Reshaping a minibinder against a bacterial sialidase family protein

The target is a sialidase family protein from Gammaproteobacteria, possibly just one domain of it. Its binding site spans strands and loops rich in nonpolar side chains, with a polar stretch alongside.

Target sequence: VDQDNLTVSATNLQSLHSTYVDENNKRWSFMNACAVKLDSGRIIVLYVKRNGTTSHALYIRYSDDDGVTWSEYEDIGHFLNMPFYNLLCPCSQGLVKRFGSNRGRIIFPVWYSGVRYRTEEFRAGYIYSDDDGETWHDGSFNN

Starting binder sequence: VDFFFDPGNKKLRKLRRKFQEKFQELFRKLVDGDLSPSEMRELAEEFNEAVRRFIKDIEKVSRSN

A model of the two together, with the target as the first chain:
């Protein structure tokens, strides 16, 4: 964590989930971490699993002791209906909705592309949870 | 090249920080209240414009490297 409690640097993320090489000689990295602190004090972090420039999974972990210990990771990609090539988390911090309807909703901004190396295909979006991270949903700006 | 990897290139790091600040600013509007359908469409256009600008800036820096 760098200048504030919720920012996750590349070094902090390496400690949370280390780069490795699998049995097929593929190198796996973990990047684009975003975190949010809930009213309960729980910290939730999301980050992506990558091989090269392609995202393959979106992982979640939580901490109930201000980042000292973390839960085992879980893949939340099965909740989401994003294109194959990635679900990216472009911000270092998520938000909790404090006003209007759905107070307590966790919102993480995401960025995705359906085509590797085609940056003109990147689109913004968001994902959200209304149950403290147990289930997740795609947001839509046009629905 | 991953737009969100850290470090090594100061110009790319600076552009990423500016984009993150702008993106967060726009996303706060989703948490500050309820948006009408027209307000949601306007917000979506702002997000997409911010993404397009960031991509152009990244490509410009990458070409000069």
């Amino acid at each position: 964590v760098d200048q504030d409690n919720l920012t996750v640097s590349a070094t902090n993320l390496q400690s949370l989930h280390s780069t490795y090489v699998d049995e097929n000689n593929k190198r796996w990295s973990f990047m684009n971490a975003c975190a949010v602190k809930l009213d309960s004090g729980r910290i939730i972090v999301l980050y992506v699993k990558r091989n090269g420039t392609t995202s393959h999974a979106l992982y979640i972990r939580y901490s109930d002791d201000d980042g000292v210990t973390w839960s085992e990771y879980e893949d939340i990609g099965h909740f989401l209906n994003m294109p194959f090539y990635n679900l990216l988390c472009p911000c270092s911090q998520g938000l909790v909705k404090r006003f209007g309807s759905n107070r307590g909703r966790i919102i993480f901004p995401v960025w995705y592309s359906g085509v590797r190396y085609r940056t003109e295909e990147f689109r913004a979006g968001y994902i959200y949870s209304d149950d403290d991270g147990e289930t997740w949903h795609d947001g839509s700006f046009n629905n | 090249v991953d737009f969100f990897f850290d470090p090594g290139n100061k110009k790319l790091r600076k552009l990423r920080r500016k984009f993150q600040e702008k993106f967060q600013e726009l996303f706060r509007k989703l948490v500050d209240g309820d948006l009408s359908p027209s307000e949601m469409r306007e917000l979506a256009e702002e997000f997409n414009e911010a993404v397009r600008r960031f991509i152009k800036d990244i490509e410009k820096v990458s070409r000069s490297n």

The 65-residue binder lays two helices over target residues Leu95, Ile107, Pro109, Trp111, Phe122 and Phe141, while the loop between the helices reaches target Lys97. None of these designs has been made or tested, so all structures and binding effects are predictions. Each mutant is built on the best design so far, called the baseline, and every swap is in the binder.

1. The first mutant combines F4Y and I55Y. Binder Phe4, in the opening loop, rests on target Asn32, Pro90 and Trp111, while Ile55 in helix 2 meets target Thr119 and Phe122. Computed binding is essentially unchanged, and the baseline stays. Tyr4 keeps only Asn32, while Tyr55 lies against Trp111 and Phe122, so losses and gains may cancel.

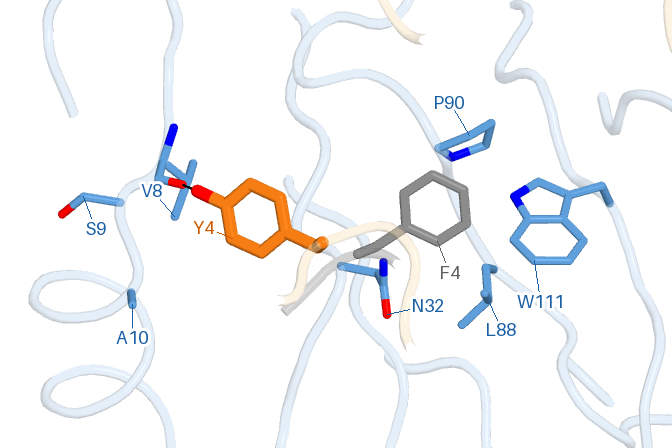
F4Y beside target Asn32, Pro90 and Trp111, with the old side chain in gray, the new one in orange and target residues in blue. These views use one predicted model apiece and draw its polar contacts as dashes; the discussion ignores those that don't recur across predictions.

2. F27R and R28H change neighbors in helix 1. Binder Phe27 covers target Leu95, Phe108 and Pro109, and Arg28 only grazes Leu95. Predicted affinity is lower, and the swaps are dropped. No reliable pose emerges, but putting a charged arginine on that nonpolar patch is a plausible cost.

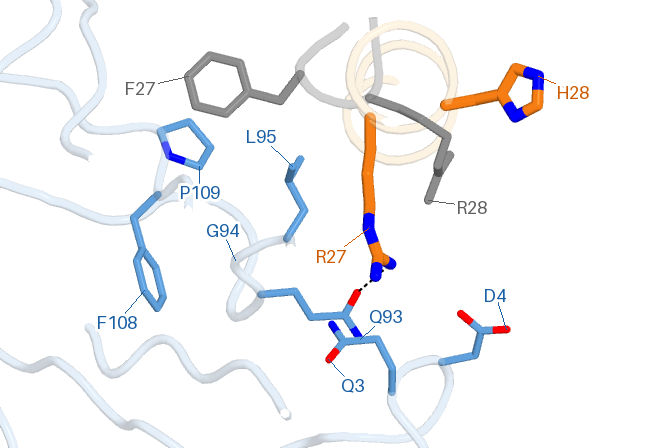
F27R and R28H near target Leu95, Phe108 and Pro109.

3. F27N replaces the same ring, and M40V changes a helix 2 methionine that touches target Phe141. The calculation disfavors the pair, so the baseline holds. The binder again cannot be placed with confidence. Both side chains shrink and one turns polar, which probably leaves less nonpolar surface to bury.

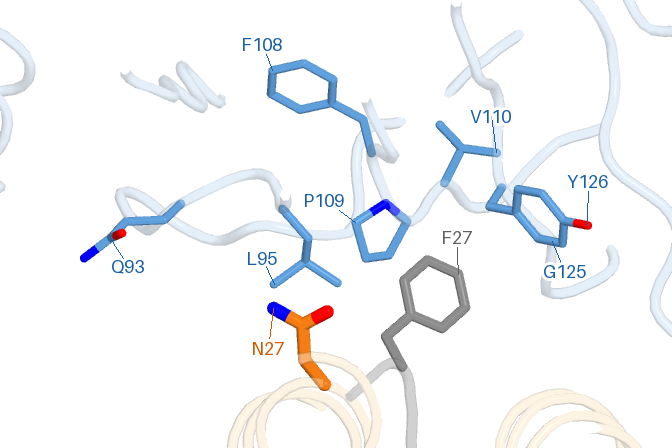
F27N with target Leu95, Pro109 and Tyr126.

4. F23L comes with N48T. In helix 1, Phe23 sits against target Cys91, Pro109 and Ala124, while Asn48 in helix 2 brushes target Arg123 and Ala124. Computed binding goes up sharply, and this becomes the baseline. Leu23 settles on target Cys91 and Ser92, and Thr48 stays marginal. Elsewhere, the backbones of binder Val31 and Gly33 gain hydrogen bonds to the target's Arg98 backbone and Lys97, respectively. The smaller leucine may let helix 1 seat better, though neither swap is tried alone.

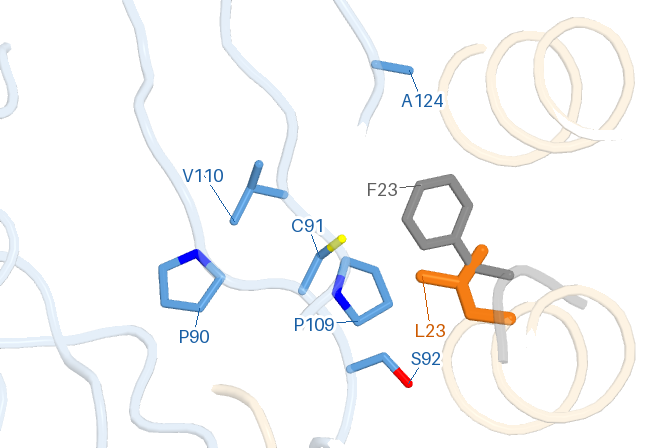
F23L among target Cys91, Ser92, Pro109 and Ala124.

5. Next come L23K, R28V and V51L. Binder Leu23 contacts target Cys91 and Ser92, Arg28 skims target Leu95, and Val51 in helix 2 meets target Trp111 and Phe122. Predicted affinity is far lower, and nothing is kept. Lys23 lies against target Pro109, Val28 has no lasting contact, and Leu51 adds target Ala124. Binder Gln24 loses its hydrogen bond to the backbone of target Gln93. A partly buried lysine charge is a likely culprit.

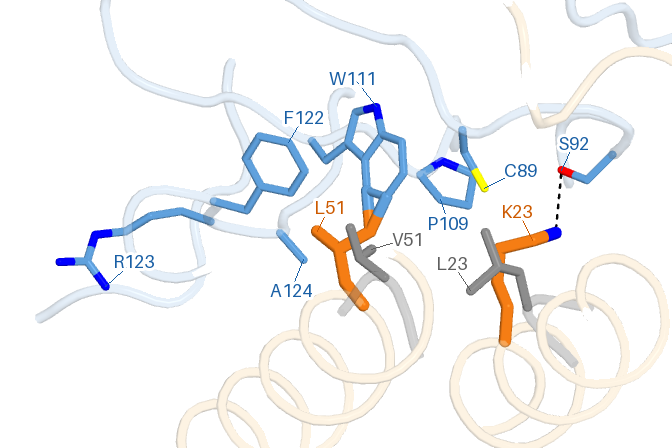
L23K and V51L near target Ser92, Pro109, Trp111 and Phe122.

6. D32V and D34Q alter the end of helix 1 and the following loop. Binder Asp32 lightly touches target Phe99. Asp34 forms a salt bridge with target Lys97, nestles against target Gly100 and Ser101, and hydrogen-bonds to that serine. The mutant is strongly disfavored by the calculation and is discarded. There is no dependable pose to inspect, but neutral glutamine cannot form the salt bridge, which may anchor the loop.

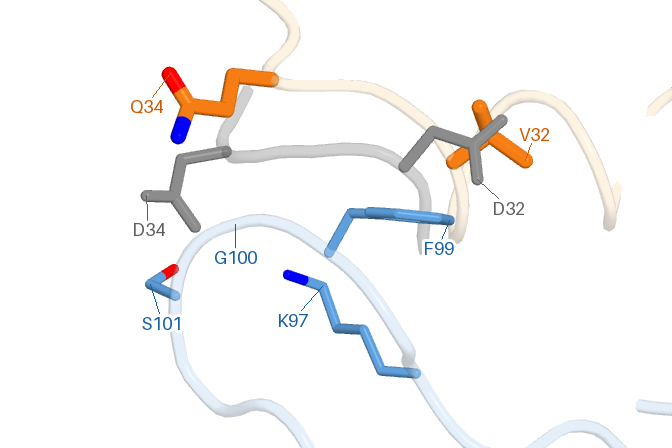
D32V and D34Q beside target Lys97, Phe99, Gly100 and Ser101.

7. V31A is paired with V51L. Binder Val31 presses on target Leu95, Val96 and Lys97, and Val51 on target Trp111 and Phe122. Predicted affinity is higher, and both swaps join the baseline. Ala31 retains Leu95 and the backbone bond to target Arg98, Leu51 meets target Trp111 and Ala124, and binder Asp32 now leans on target Phe99. Alanine may let the helix end sit closer. V51L also appears in mutant 5, so the loss there more likely comes from L23K or R28V.

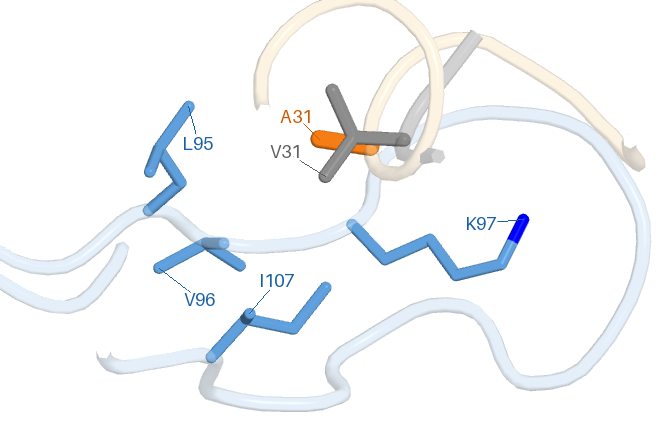
V31A with target Leu95, Val96, Lys97 and Ile107.

8. This mutant carries F3I, A44I and I55V. Binder Phe3 touches target Trp111, Ala44 in helix 2 touches target Phe141, and Ile55 now lies on target Trp111 and Phe122. Computed binding goes up, so all three are carried forward. Ile44 spreads across target Ser140, Phe141 and Asn142, whereas Ile3 only grazes target Tyr117 and Val55 keeps just Phe122. Filling the space beside Phe141 is a reasonable explanation, although the swaps cannot be separated.

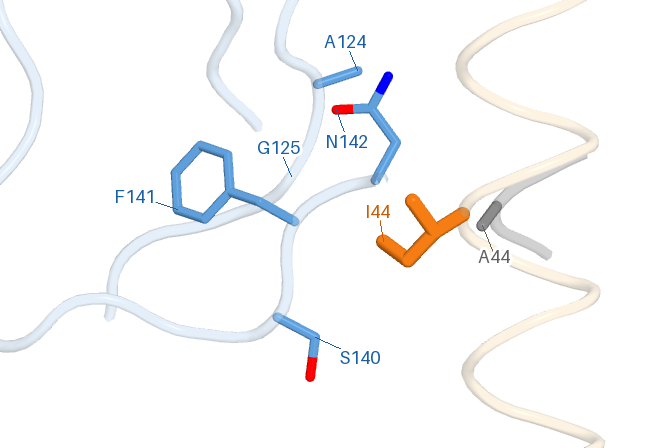
A44I next to target Ser140, Phe141 and Asn142.

9. D2P, L30I and E49R arrive together. Binder Asp2 brushes target Arg116, Leu30 sits on target Ile107 and Tyr126 with a backbone hydrogen bond to target Lys97, and binder Glu49 has no stable contact. Predicted affinity hardly moves, leaving the baseline in place. Ile30 loses the hydrogen bond but keeps the packing, which may suffice, and neither Pro2 nor Arg49 engages the target.

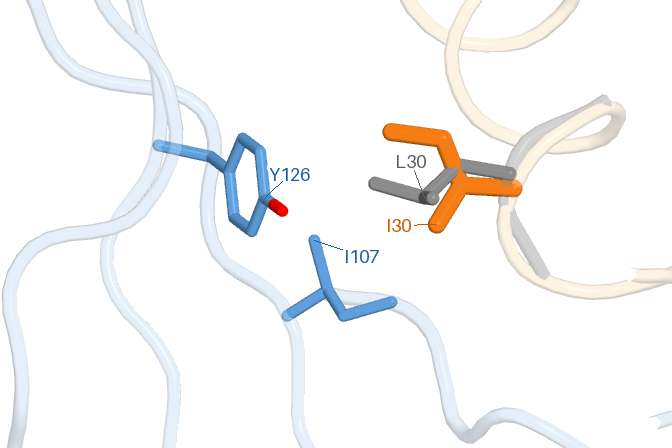
L30I beside target Ile107 and Tyr126.

10. R28K and E59D affect binder residues in glancing contact with target Leu95 and Tyr117, respectively. The calculation shows no clear preference, and the baseline stays. Lys28 still skims Leu95, while Asp59 has no steady partner. Both swaps preserve charge at the rim, which probably explains the result.

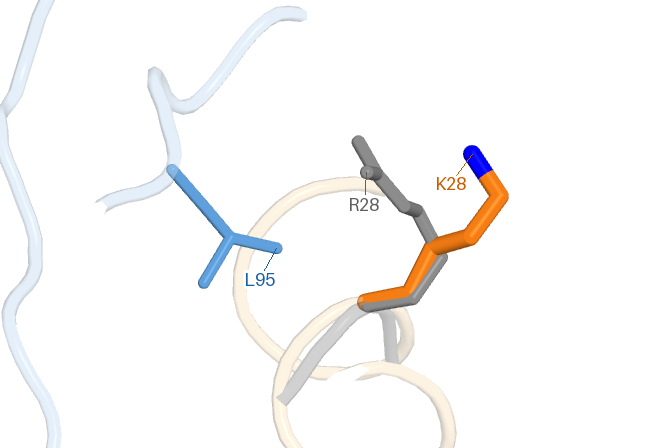
R28K near target Leu95.

11. L23Y and F27Y put tyrosines into helix 1. Binder Leu23 contacts target Cys91 and Ser92, and Phe27 now rests on target Pro109 and Tyr126. Computed binding goes down steeply, and the pair is rejected. Tyr23 meets Ser92 and Pro109, and Tyr27 hydrogen-bonds to the backbone of target Ile107 and Phe108, but binder Gln24 loses its bond to Ser92. The new contacts may not repay the cost of crowding the core and stripping water from the hydroxyls.

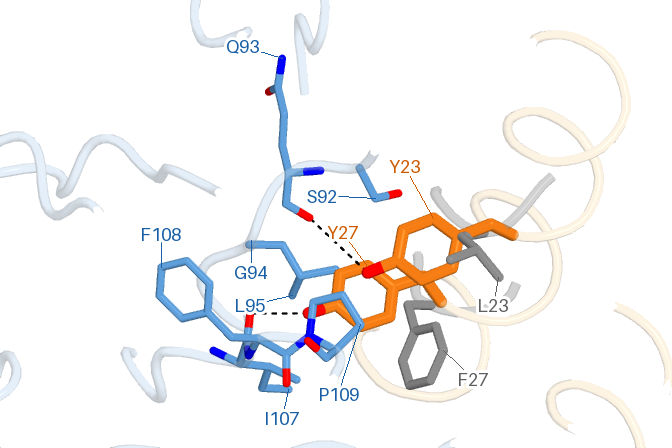
L23Y and F27Y among target Ser92, Ile107, Phe108 and Pro109.

12. I3V and F5Y modify the opening loop, where Ile3 grazes target Tyr117 and Phe5 lies on target Met31. Predicted affinity is about level, so neither is adopted. Val3 makes no lasting contact, and Tyr5 only brushes target Met31 and Asn32. These loop contacts seem to contribute little.

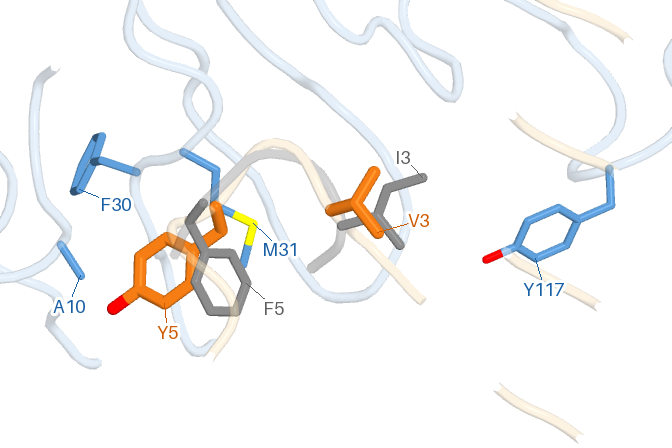
I3V and F5Y near target Met31 and Tyr117.

13. F19Y accompanies F27Y. In helix 1, Phe19 touches target Cys91, and Phe27 covers target Pro109 and Tyr126. The calculation heavily disfavors this mutant, and the baseline holds. The binder shifts position: Tyr19 disengages, Tyr27 bonds to the backbone of target Gly125, and binder Gln24 loses its hydrogen bonds to target Ser92 and Gln93. Accommodating the hydroxyls may pull helix 1 out of place.

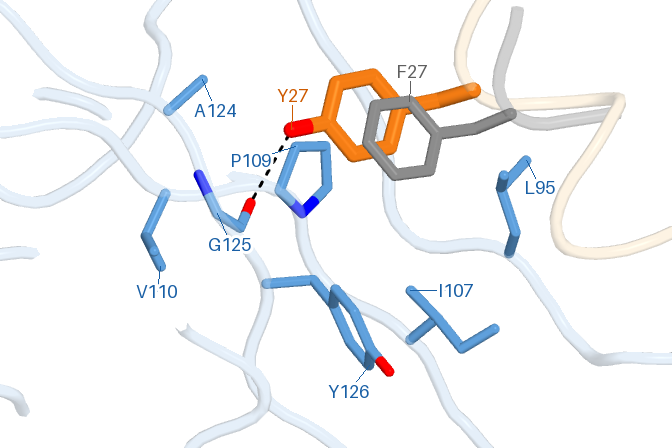
F27Y with target Leu95, Pro109, Gly125 and Tyr126.

14. R16N, D32Y and I58S are spread over both helices. Of the old residues, only Asp32 has a steady partner, target Phe99. Computed binding goes down, and the swaps are set aside. Tyr32 merely skims target Arg98 and Phe99, binder Leu30 loses its backbone bond to target Lys97, and Asn16 and Ser58 stay off the interface. The end of helix 1 may be disturbed, or asparagine and serine may weaken the helices.

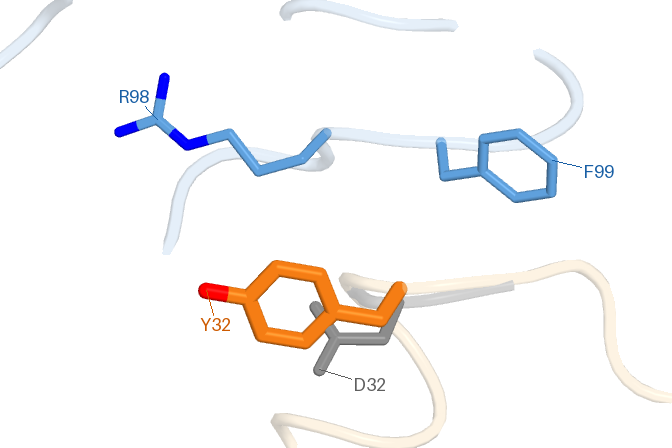
D32Y beside target Arg98 and Phe99.

15. D32N is combined with M40F. Binder Asp32 leans on target Phe99, and Met40 now lies against target Tyr126 and Ser140. Predicted affinity is much lower, so the baseline stays. Both new residues keep those partners, and although binder Ile44 loses Ser140, the contacts do not explain so large a drop.

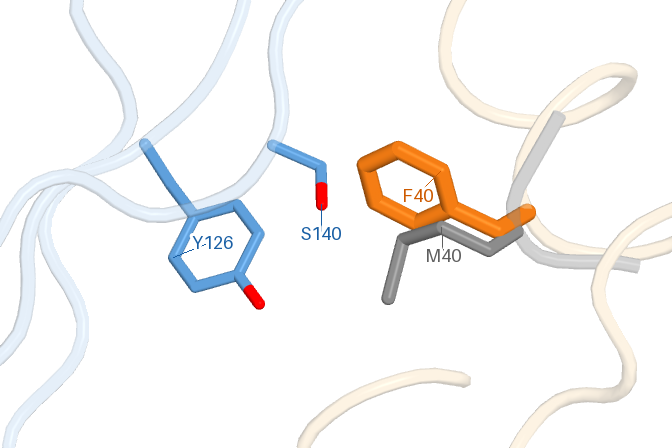
M40F next to target Tyr126 and Ser140.

16. F19Y, R28Q and V55E come as a set. Binder Phe19 meets target Cys91, Arg28 grazes target Leu95, and Val55 rests on target Phe122. Computed binding falls a long way, and none is kept. Tyr19 loses contact, Gln28 still brushes Leu95, and Glu55 turns to target Thr119. Binder Leu23 also leaves target Cys91 and Ser92. Added polarity probably loosens packing on both helices.

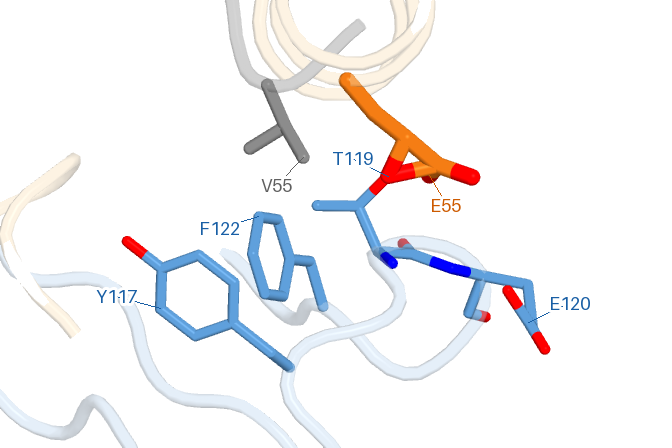
V55E near target Thr119, Glu120 and Phe122.

The best design overall is mutant 8, with far higher predicted affinity than the start and a confidently modelled interface. It carries F3I, F23L, V31A, A44I, N48T, V51L and I55V.

Final binder sequence: VDIFFDPGNKKLRKLRRKFQEKLQELFRKLADGDLSPSEMRELIEEFTEALRRFVKDIEKVSRSN

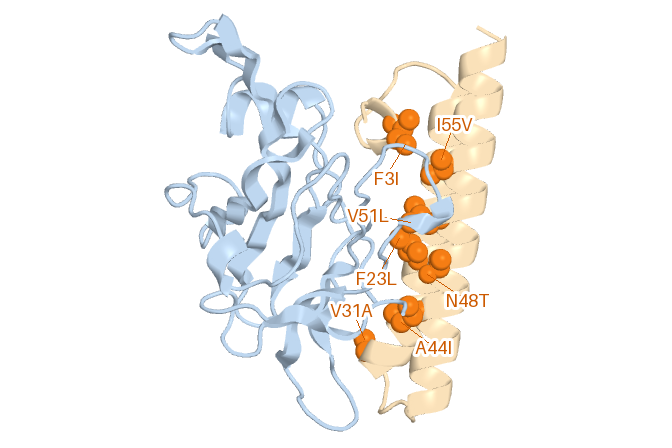
The final complex, with the target in pale blue, the binder in pale orange and side chains that differ from the start as orange spheres.

Against this target, the predictions favor a nonpolar face with carefully sized side chains, though every swap is judged in combination with others. On helix 1, that means Phe19 and Leu23 over target Cys91, Phe27 over target Pro109, Leu30 on target Ile107, and a small Ala31 by target Leu95. On helix 2, it means Met40 and Ile44 around target Ser140, Phe47 over target Pro109 and Ala124, and Leu51 and Val55 at the patch formed by target Trp111 and Phe122.

The favored polar contacts are specific: binder Gln24 bonds to target Ser92 and Gln93, the backbone around binder Ala31 to target Lys97 and Arg98, and binder Asp34 to target Lys97 and Ser101. Binder positions 2 to 5, 49 and 59 tolerate the swaps tried. The calculation disfavors every mutant that replaces binder Asp32, Asp34 or Met40, puts glutamate at 55, or brings a charged or polar group to 19, 23 or 27, even the hydroxyl of a tyrosine.